A binder at this site had to satisfy two kinds of chemistry at once. The target, an acyl-CoA thioesterase from Eubacteriales, offered a strand edge whose backbone groups needed hydrogen-bond partners, and beside it a surface where greasy side chains lay close to polar and charged ones. All structures and binding effects described here were predicted by computation, and none was measured.

The target sequence: MYTFERTAKYYETDQMGIVHHSNYIRWFEEARIDLMDQLGLPYRKMEESGVLIPVLGVSCTYKHPIRFDETIVLELEIQNYTGVRFEVVYTGRHKETGLLSCTGVSQHCFTTPELKPVRLKQHFPAWHEAFLRASAEKA

The starting design, a 74-residue minibinder: GDDDDAVSVEVSEDGDTIAVRVSLSEDARSMSKEDLRARARRKFREAVKGIKNPEQASEAFSAAQDLLRALLRS

This is the structural model for those sequences.
């Protein structure tokens, strides 16, 4: 299980000190990039090898808000890796209270820079195995 | 599908909770960002019609716009 902590900054909040919904998606992206780095799957190395990872879709359910200077703990899980697609599941809880702040899912695929599908196993077997391991541990 | 399926938007409300989902079809990747934004805006309006609370409807609309922004960055 991978976790990511993020303390809400003043510019991320409204006049009431409540974090705008848009910043949760930015936090998802930050957490996903960090997770991929820890798995040995850094986005930059994949892009240098000719593999892009576009986002196909994203969802977020907003529950208890995060306020200025409060910390969210995001848990991330890689799921449903098919060799050409995967999903990331997000669960965000307020660090101090444990209250559920948000949940979400994002869907991703692998493409060339021309946005044509890529199957990792064919040309990137080490990355394929890393995604298999990451997804199998969460199933 | 046709171009109307290029952007999918789903919004739901349950008490104080809102849930928003935005996705793009594979064919949408070949469309201009301006065309996608125009289609998405129509879809956002349709998706929030059932939300009775104006503040929640506004929040859902804003969240959907932000999700689209994230999708178009890739």
């Amino acid at each position: 299980m991978y976790t990511f902590e993020r303390t809400a900054k003043y510019y991320e909040t409204d006049q009431m000190g409540i974090v705008h919904h848009s910043n949760y998606i930015r936090w998802f992206e930050e957490a996903r990039i960090d997770l991929m780095d820890q798995l040995g799957l850094p986005y930059r190395k994949m892009e240098e090898s000719g593999v892009l990872i576009p986002v196909l879709g994203v969802s977020c359910t907003y529950k208890h808000p995060i306020r200025f200077d409060e910390t969210i703990v995001l848990e991330l899980e890689i799921q449903n890796y098919t060799g050409v697609r995967f999903e990331v599941v997000y669960t965000g809880r307020h660090k101090e209270t444990g209250l559920l702040s948000c949940t979400g899912v994002s869907q991703h695929c692998f493409t060339t820079p021309e946005l044509k599908p890529v199957r990792l196993k064919q040309h990137f077997p080490a990355w394929h195995e890393a995604f298999l391991r990451a997804s199998a541990e969460k199933a | 599908g046709d171009d109307d399926d290029a952007v999918s938007v789903e919004v739901s409300e349950d008490g104080d909770t809102i849930a928003v989902r935005v996705s793009l079809s594979e064919d949408a990747r070949s469309m201009s960002k301006e065309d996608l934004r125009a289609r998405a805006r129509r879809k956002f309006r349709e998706a929030v019609k059932g939300i009775k609370n104006p503040e929640q409807a506004s929040e859902a609309f804003s969240a959907a716009q932000d999700l689209l922004r994230a999708l178009l960055r890739s």

In the starting model, the binder's second strand paired with the target strand running from Leu56 to Tyr62, while its fourth helix lay across target His21, Ser22, Ile25 and the face of that strand. Each variant was made from the working design, meaning the best so far, and compared with it. Edits always name binder residues.

The first variant was Asp16Arg+Glu55Tyr+Glu59Ala. Loop residue Asp16 had grazed target Tyr62, and on the fourth helix Glu55 had no steady partner while Glu59 rested against target His21. The predicted effect was strongly negative, and the variant could not be placed reliably on the target. Removing three acids changed the charge considerably, but no single edit could be blamed.

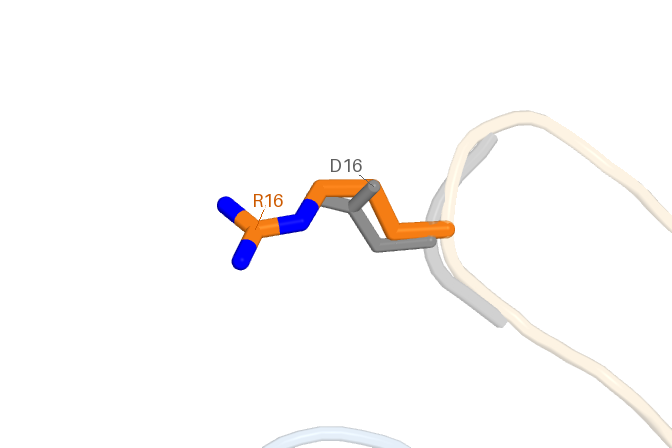
Asp16Arg, with the variant laid onto the earlier design's pose and no target residue near enough to draw; close-ups show old side chains in gray, new ones in orange and target residues in blue. In every panel, a dashed line is a polar contact in that particular model; the discussion ignores those that don't recur across predictions.

Leu71Arg+Ser74Asn changed the binder's tail end. Leu71 had covered target Val55 through Val58, and Ser74 had touched target Pro54 and hydrogen-bonded to the Val55 backbone. A large predicted loss followed, with no dependable binding mode. Forcing a charge onto a nonpolar patch was the likelier cause, although the edits were not separated.

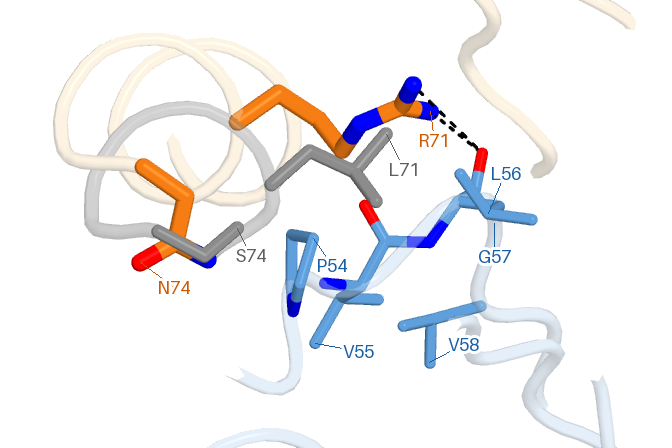
Leu71Arg+Ser74Asn beside target Pro54, Val55, Leu56, Gly57 and Val58.

Ser62Asp altered a fourth-helix position that had no lasting contact with the target. The predicted effect was neutral. The aspartate found no partner either, and the loss of a contact between binder Thr17 and target Lys63 carried no evident cost.

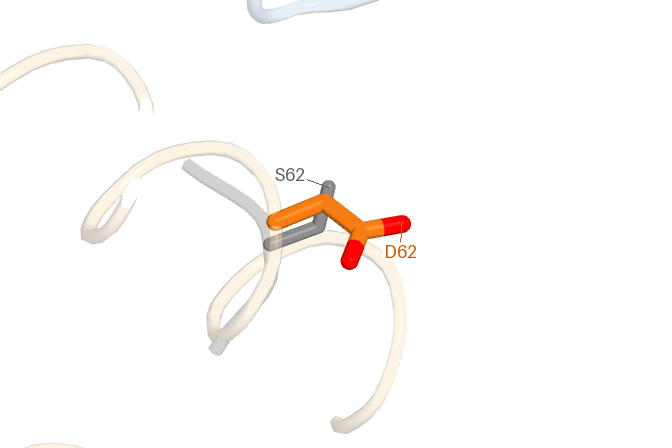
Ser62Asp, with no target residue near enough to draw.

Ser62Asp+Ala70Val repeated that edit and enlarged an alanine on the same helix that had only brushed target Ile25. This gave a large predicted gain and became the working design. Val70 reached both Ile25 and Val55 of the target, while Asp62 still touched nothing steadily. Since Ser62Asp alone had been neutral, the valine probably earned the gain by filling space between two hydrophobic side chains.

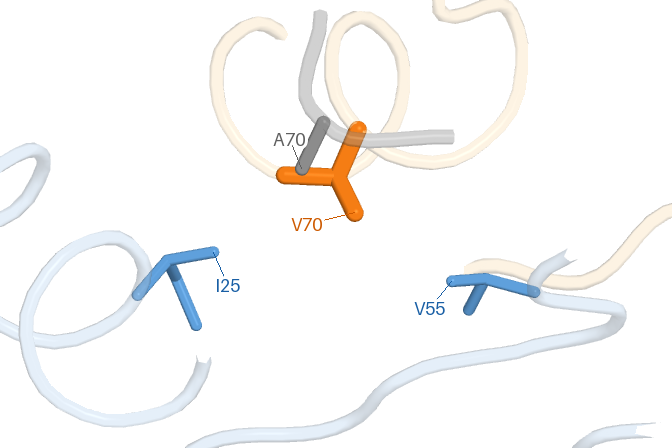
Ala70Val with target Ile25 and Val55.

Leu67Met replaced a fourth-helix leucine that sat against target Ile25 and Val58. The predicted effect was strongly positive, and the edit was carried forward. Met67 kept both partners and extended to target Ser59 and Cys60, suggesting that a longer, unbranched side chain followed this surface better. Binder Glu59 also gained hydrogen bonds to target His20 and the His21 backbone, though some other contacts lapsed, including that of binder Val70 with target Ile25.

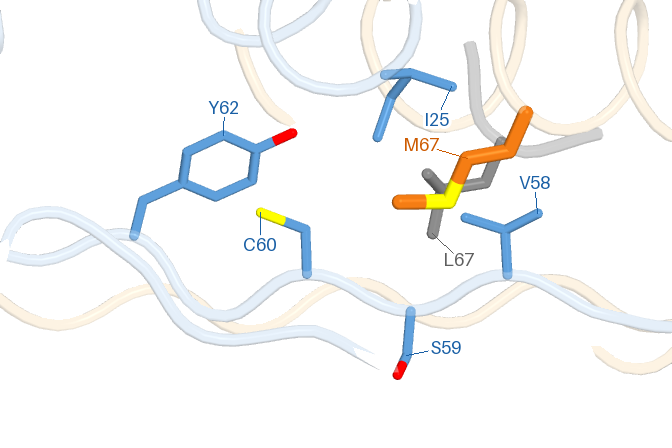
Leu67Met among target Ile25, Val58, Ser59, Cys60 and Tyr62.

Next came Val22Ile+Ala60Gly+Arg69Ala. Val22 had paired through its backbone with target Val58. On the fourth helix, Ala60 had skimmed target His21, and Arg69 had formed a salt bridge with target Glu29 while lying near the like-charged Arg26. The result was a large predicted loss. Ile22 preserved the pairing, but Gly60 and Ala69 had no steady contacts, and binder Glu59 lost part of its hold on the target histidines. Either the missing arginine or a helix loosened by glycine could have contributed.

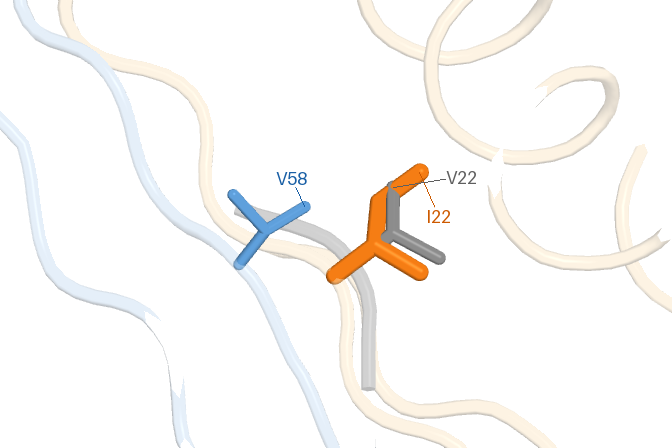
Val22Ile next to target Val58.

Gln56Glu+Glu59Gln+Met67Asn edited the fourth helix in three places. Gln56 had no regular partner, Glu59 bonded to target His20 and His21, and Met67 spanned target Ile25 and Val58 through Cys60. The predicted effect was sharply negative, leaving the complex without a trustworthy geometry. A short polar amide seemed a poor substitute for methionine on that largely nonpolar surface, but the other edits may have shared the blame.

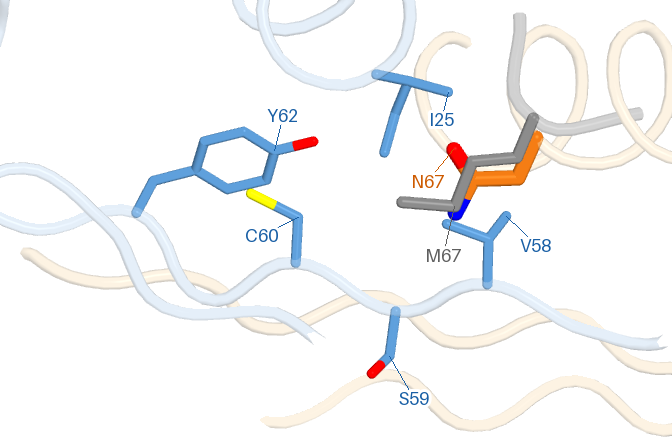
Met67Asn with target Ile25, Val58, Ser59, Cys60 and Tyr62.

Arg69Leu changed only the arginine that bridged to target Glu29 near Arg26. It brought a large predicted loss. Leu69 made no steady contact and the binder shifted, with its Ala63 moving from target His21 toward Ser22 and Ile25, and its Glu59 also losing side-chain packing with His21. The arginine may have helped hold the helix in position on this charged part of the target.

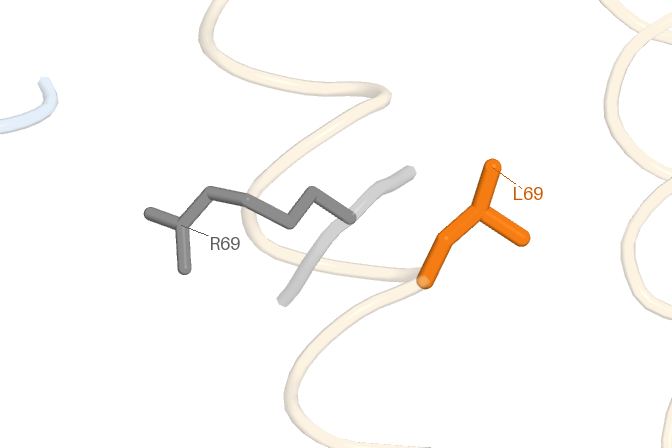
Arg69Leu, with the old binder laid onto the new pose and no target residue near enough to draw.

Ala63Leu+Met67Leu enlarged a helix alanine lying against target His21 and returned the methionine over target Ile25 and Cys60 to leucine. The predicted loss was large, and no convincing complex emerged. Undoing Leu67Met presumably cost something, but earlier designs had docked with Leu67, so crowding by Leu63 was a plausible further cause.

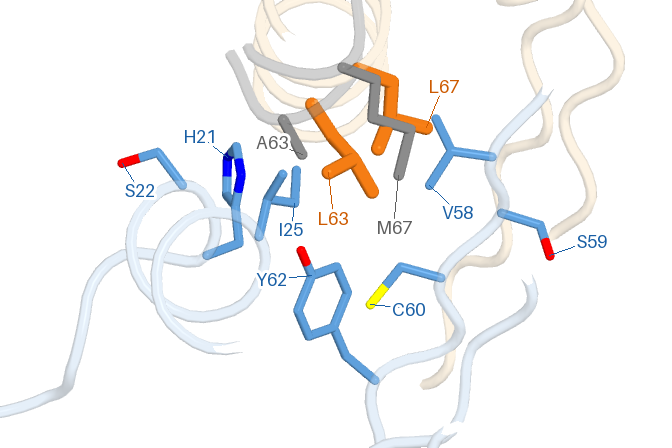
Ala63Leu+Met67Leu with target His21, Ser22, Ile25, Val58, Ser59, Cys60 and Tyr62.

In Arg21Trp+Ala63Ser+Asp66Lys, the strand residue Arg21 had touched target Ser59, Ala63 had met target His21, and Asp66 had lain against target Ser22 and formed a salt bridge with Arg26. Together they had a strongly negative predicted effect. Trp21 kept its contact and Ser63 hydrogen-bonded to target Tyr62, but Lys66 put a positive charge beside target Arg26, and binder Arg69 lost its bridge to target Glu29. Charge repulsion was a reasonable suspect, though it was not isolated.

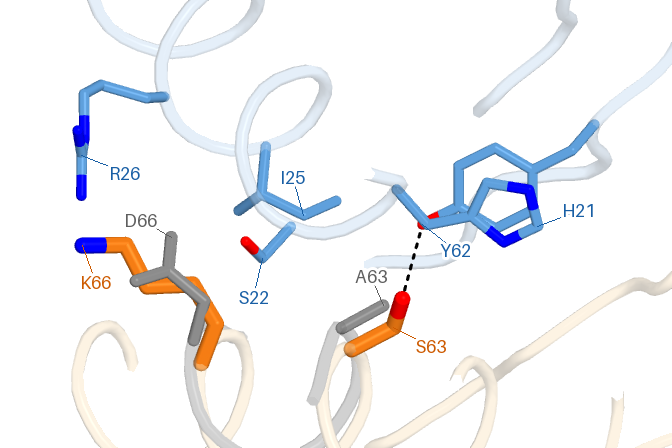
Ala63Ser+Asp66Lys near target His21, Ser22, Ile25, Arg26 and Tyr62.

Ser74Gln lengthened the terminal residue, which by then only grazed target Pro54. The prediction was essentially unchanged. Gln74 made a similarly faint contact with target Leu52, so this position appeared to contribute little.

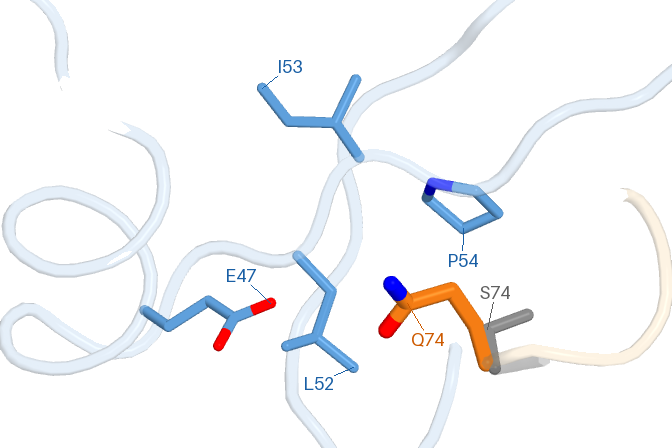
Ser74Gln near target Glu47, Leu52, Ile53 and Pro54.

Ala19Ser+Glu55Tyr+Ser74Gln combined that edit with changes to a strand alanine resting on target Thr61 and a helix glutamate without a steady partner. There was a clear predicted gain, and all three edits entered the working design. Ser19 added a hydrogen bond to target Thr61, Tyr55 formed one with target Asp14, and Gln74 had no lasting contact. With Ser74Gln neutral on its own, one or both new bonds probably explained the gain. Glu55Tyr had also appeared in the first variant, a reminder that a losing combination can conceal a usable edit.

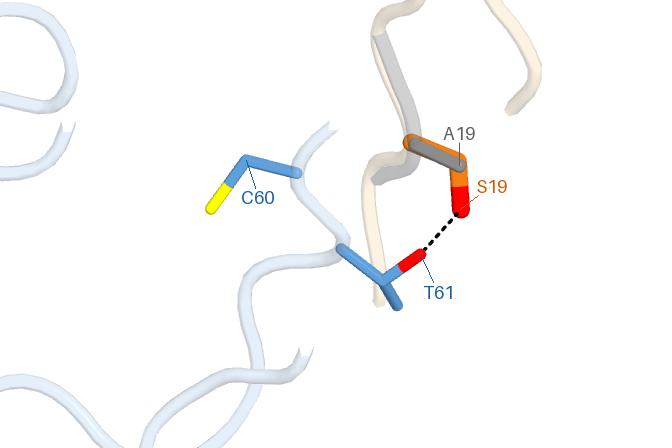
Ala19Ser beside target Cys60 and Thr61.

Val22Ala+Arg69Ile changed the valine paired with target Val58 and the arginine bridged to target Glu29. The predicted effect was heavily negative. Ala22 lost the backbone pairing and merely brushed target Leu56, Ile69 found no partner, and binder Met67 slipped off target Cys60. The result fitted the earlier losses without Arg69, although weaker strand pairing could also have mattered.

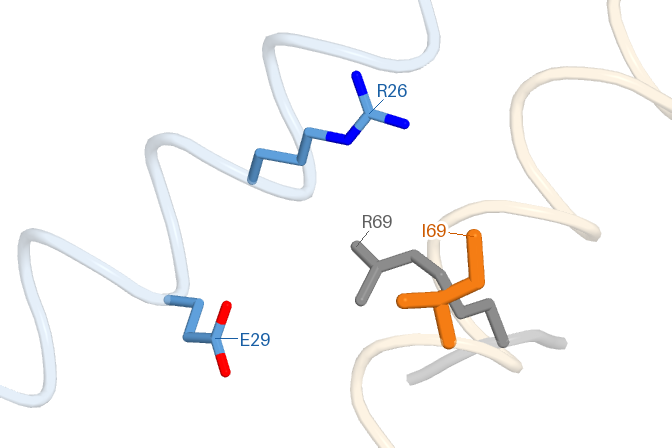
Arg69Ile with target Arg26 and Glu29.

Asp66Ala+Arg73Gln removed the aspartate that met target Ser22 and Arg26, along with a tail arginine in marginal contact with target Glu29. Neither a gain nor a loss was predicted. Ala66 settled against target Ser22 and Ile25, and Gln73 stayed marginal. The salt bridge to Arg26 thus looked dispensable, perhaps because new nonpolar contact made up for it.

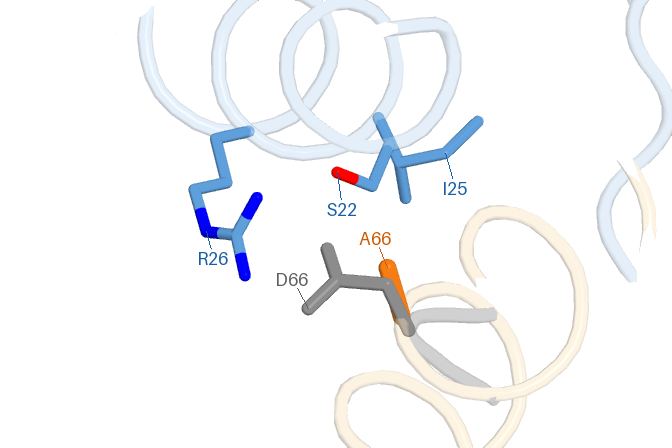
Asp66Ala with target Ser22, Ile25 and Arg26.

Leu24Phe enlarged the strand residue whose backbone bonded to target Leu56. The predicted effect was negligible. Phe24 made the same bond and added nothing, as might be expected where the main chain supplies the contact.

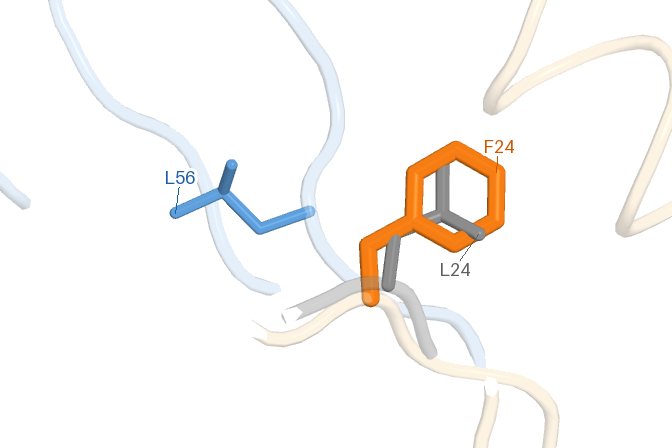
Leu24Phe beside target Leu56.

Ala60Glu placed an acid on the fourth helix where alanine had lightly touched target His21. It produced a large predicted loss. Glu60 did lie against His21 and hydrogen-bond to it, but binder Gln56 lost the bond it had by then formed to that histidine, and binder Glu59 lost its bond to target His20. The new side chain apparently disrupted a better arrangement than it provided.

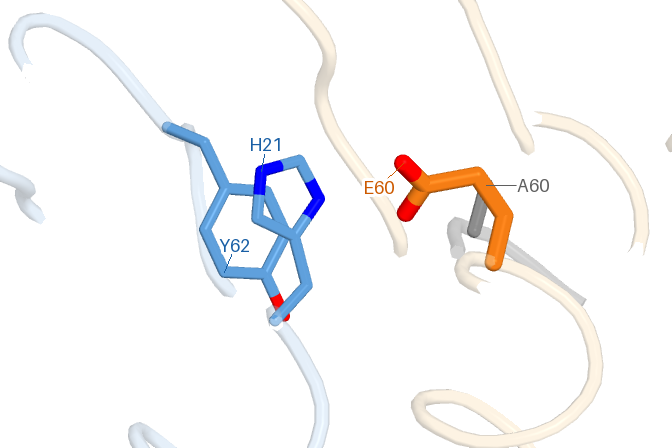
Ala60Glu with target His21 and Tyr62.

Arg29Lys swapped a basic residue on the binder's second helix that just reached target Leu115. Predicted binding stayed about level. Lysine kept both the charge and the faint contact.

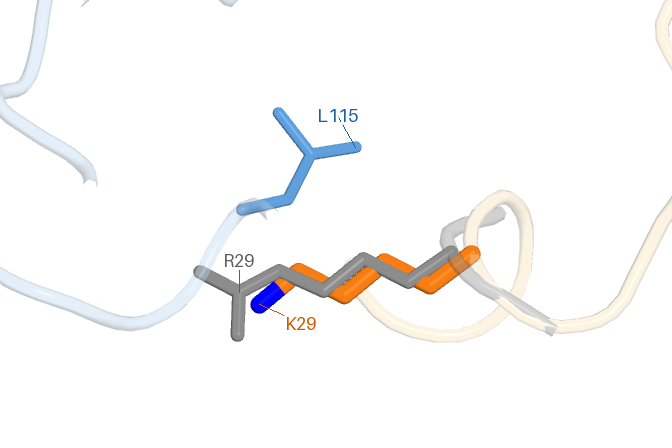
Arg29Lys near target Leu115.

Ile18Leu+Asp66Ala changed the strand residue paired with target Tyr62 and the aspartate bridged to target Arg26. The predicted effect was again neutral. Leu18 kept the backbone bond, and Ala66 touched target Ser22 and Ile25. Binder Arg69 lost its salt bridge to target Glu29 without evident cost, so that bridge alone did not explain the losses seen when the arginine was replaced.

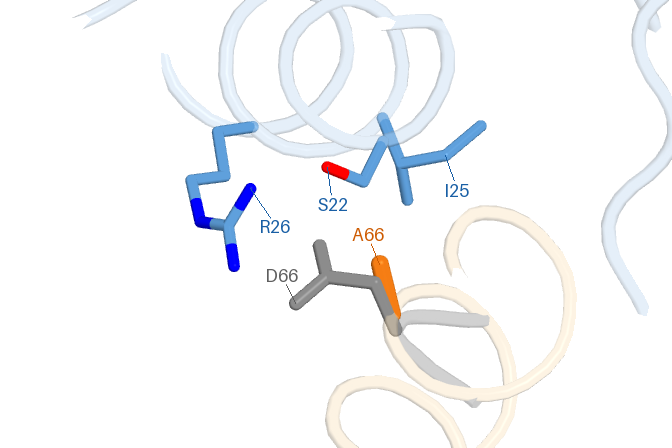
Asp66Ala alongside target Ser22, Ile25 and Arg26.

Val20Phe+Leu24Asn altered the strand residues whose backbones paired with target Cys60 and Leu56. A large predicted loss resulted, and the binder's placement became uncertain. The bulky ring may not have fitted, or asparagine, a poor strand former, may have weakened the pairing.

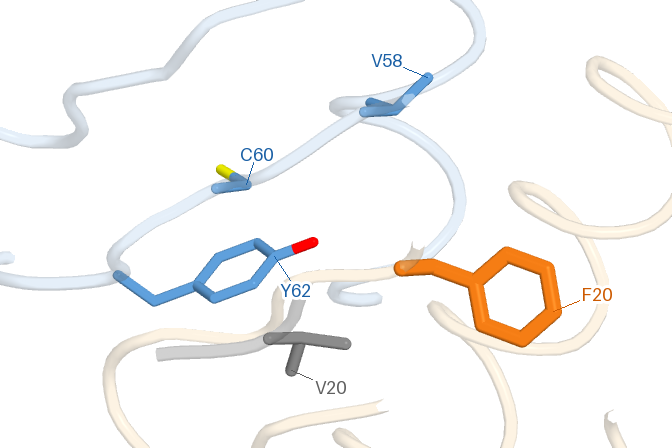
Val20Phe, with the variant laid onto the earlier design's pose, near target Val58, Cys60 and Tyr62.

The best design overall carried Ala19Ser+Glu55Tyr+Ser62Asp+Leu67Met+Ala70Val+Ser74Gln. It showed a large predicted gain over the start, and its interface was modelled with confidence.

Its sequence: GDDDDAVSVEVSEDGDTISVRVSLSEDARSMSKEDLRARARRKFREAVKGIKNPYQASEAFDAAQDMLRVLLRQ

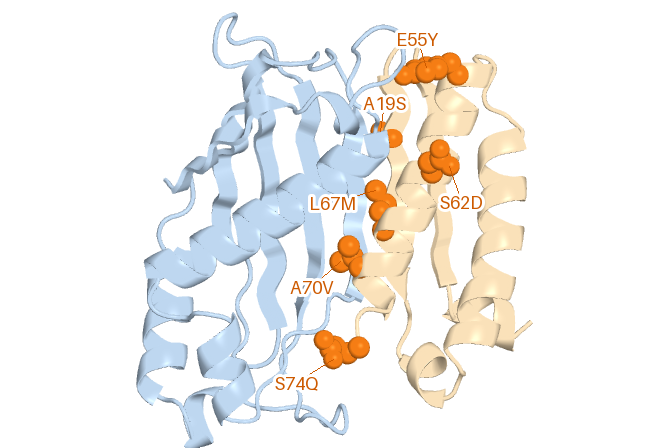
The whole final complex, with the target in pale blue, the binder in pale orange and side chains that differ from the start as orange spheres.

For this target, the predictions favored a binder strand pairing through positions 18, 20, 22 and 24 with target Tyr62, Cys60, Val58 and Leu56. Similar hydrophobic side chains were tolerated at 18 and 24, while valine remained the safest choice at 20 and 22. On the binder helix they favored a nonpolar cluster, with methionine at 67 reaching from target Ile25 to Cys60, and valine at 70 and leucine at 71 over target Val55 and its neighbors.

Around that core, the predictions favored binder Gln56 and Glu59 bonding to the target histidines, small alanines at 60 and 63, and arginine at 69, whose role the contacts only partly explained. Hydroxyl groups at binder positions 19 and 55, facing target Thr61 and Asp14, were favored as a pair. Binder positions 29, 62, 73 and 74 tolerated the changes tried, and 66 accepted aspartate or alanine. The edits to avoid, on the evidence of single changes, were an acid at 60 and a hydrophobic replacement for Arg69. Combined edits also cautioned against polar or charged groups in the nonpolar cluster, bulk at 20 or 63, and a positive charge at 66 beside target Arg26.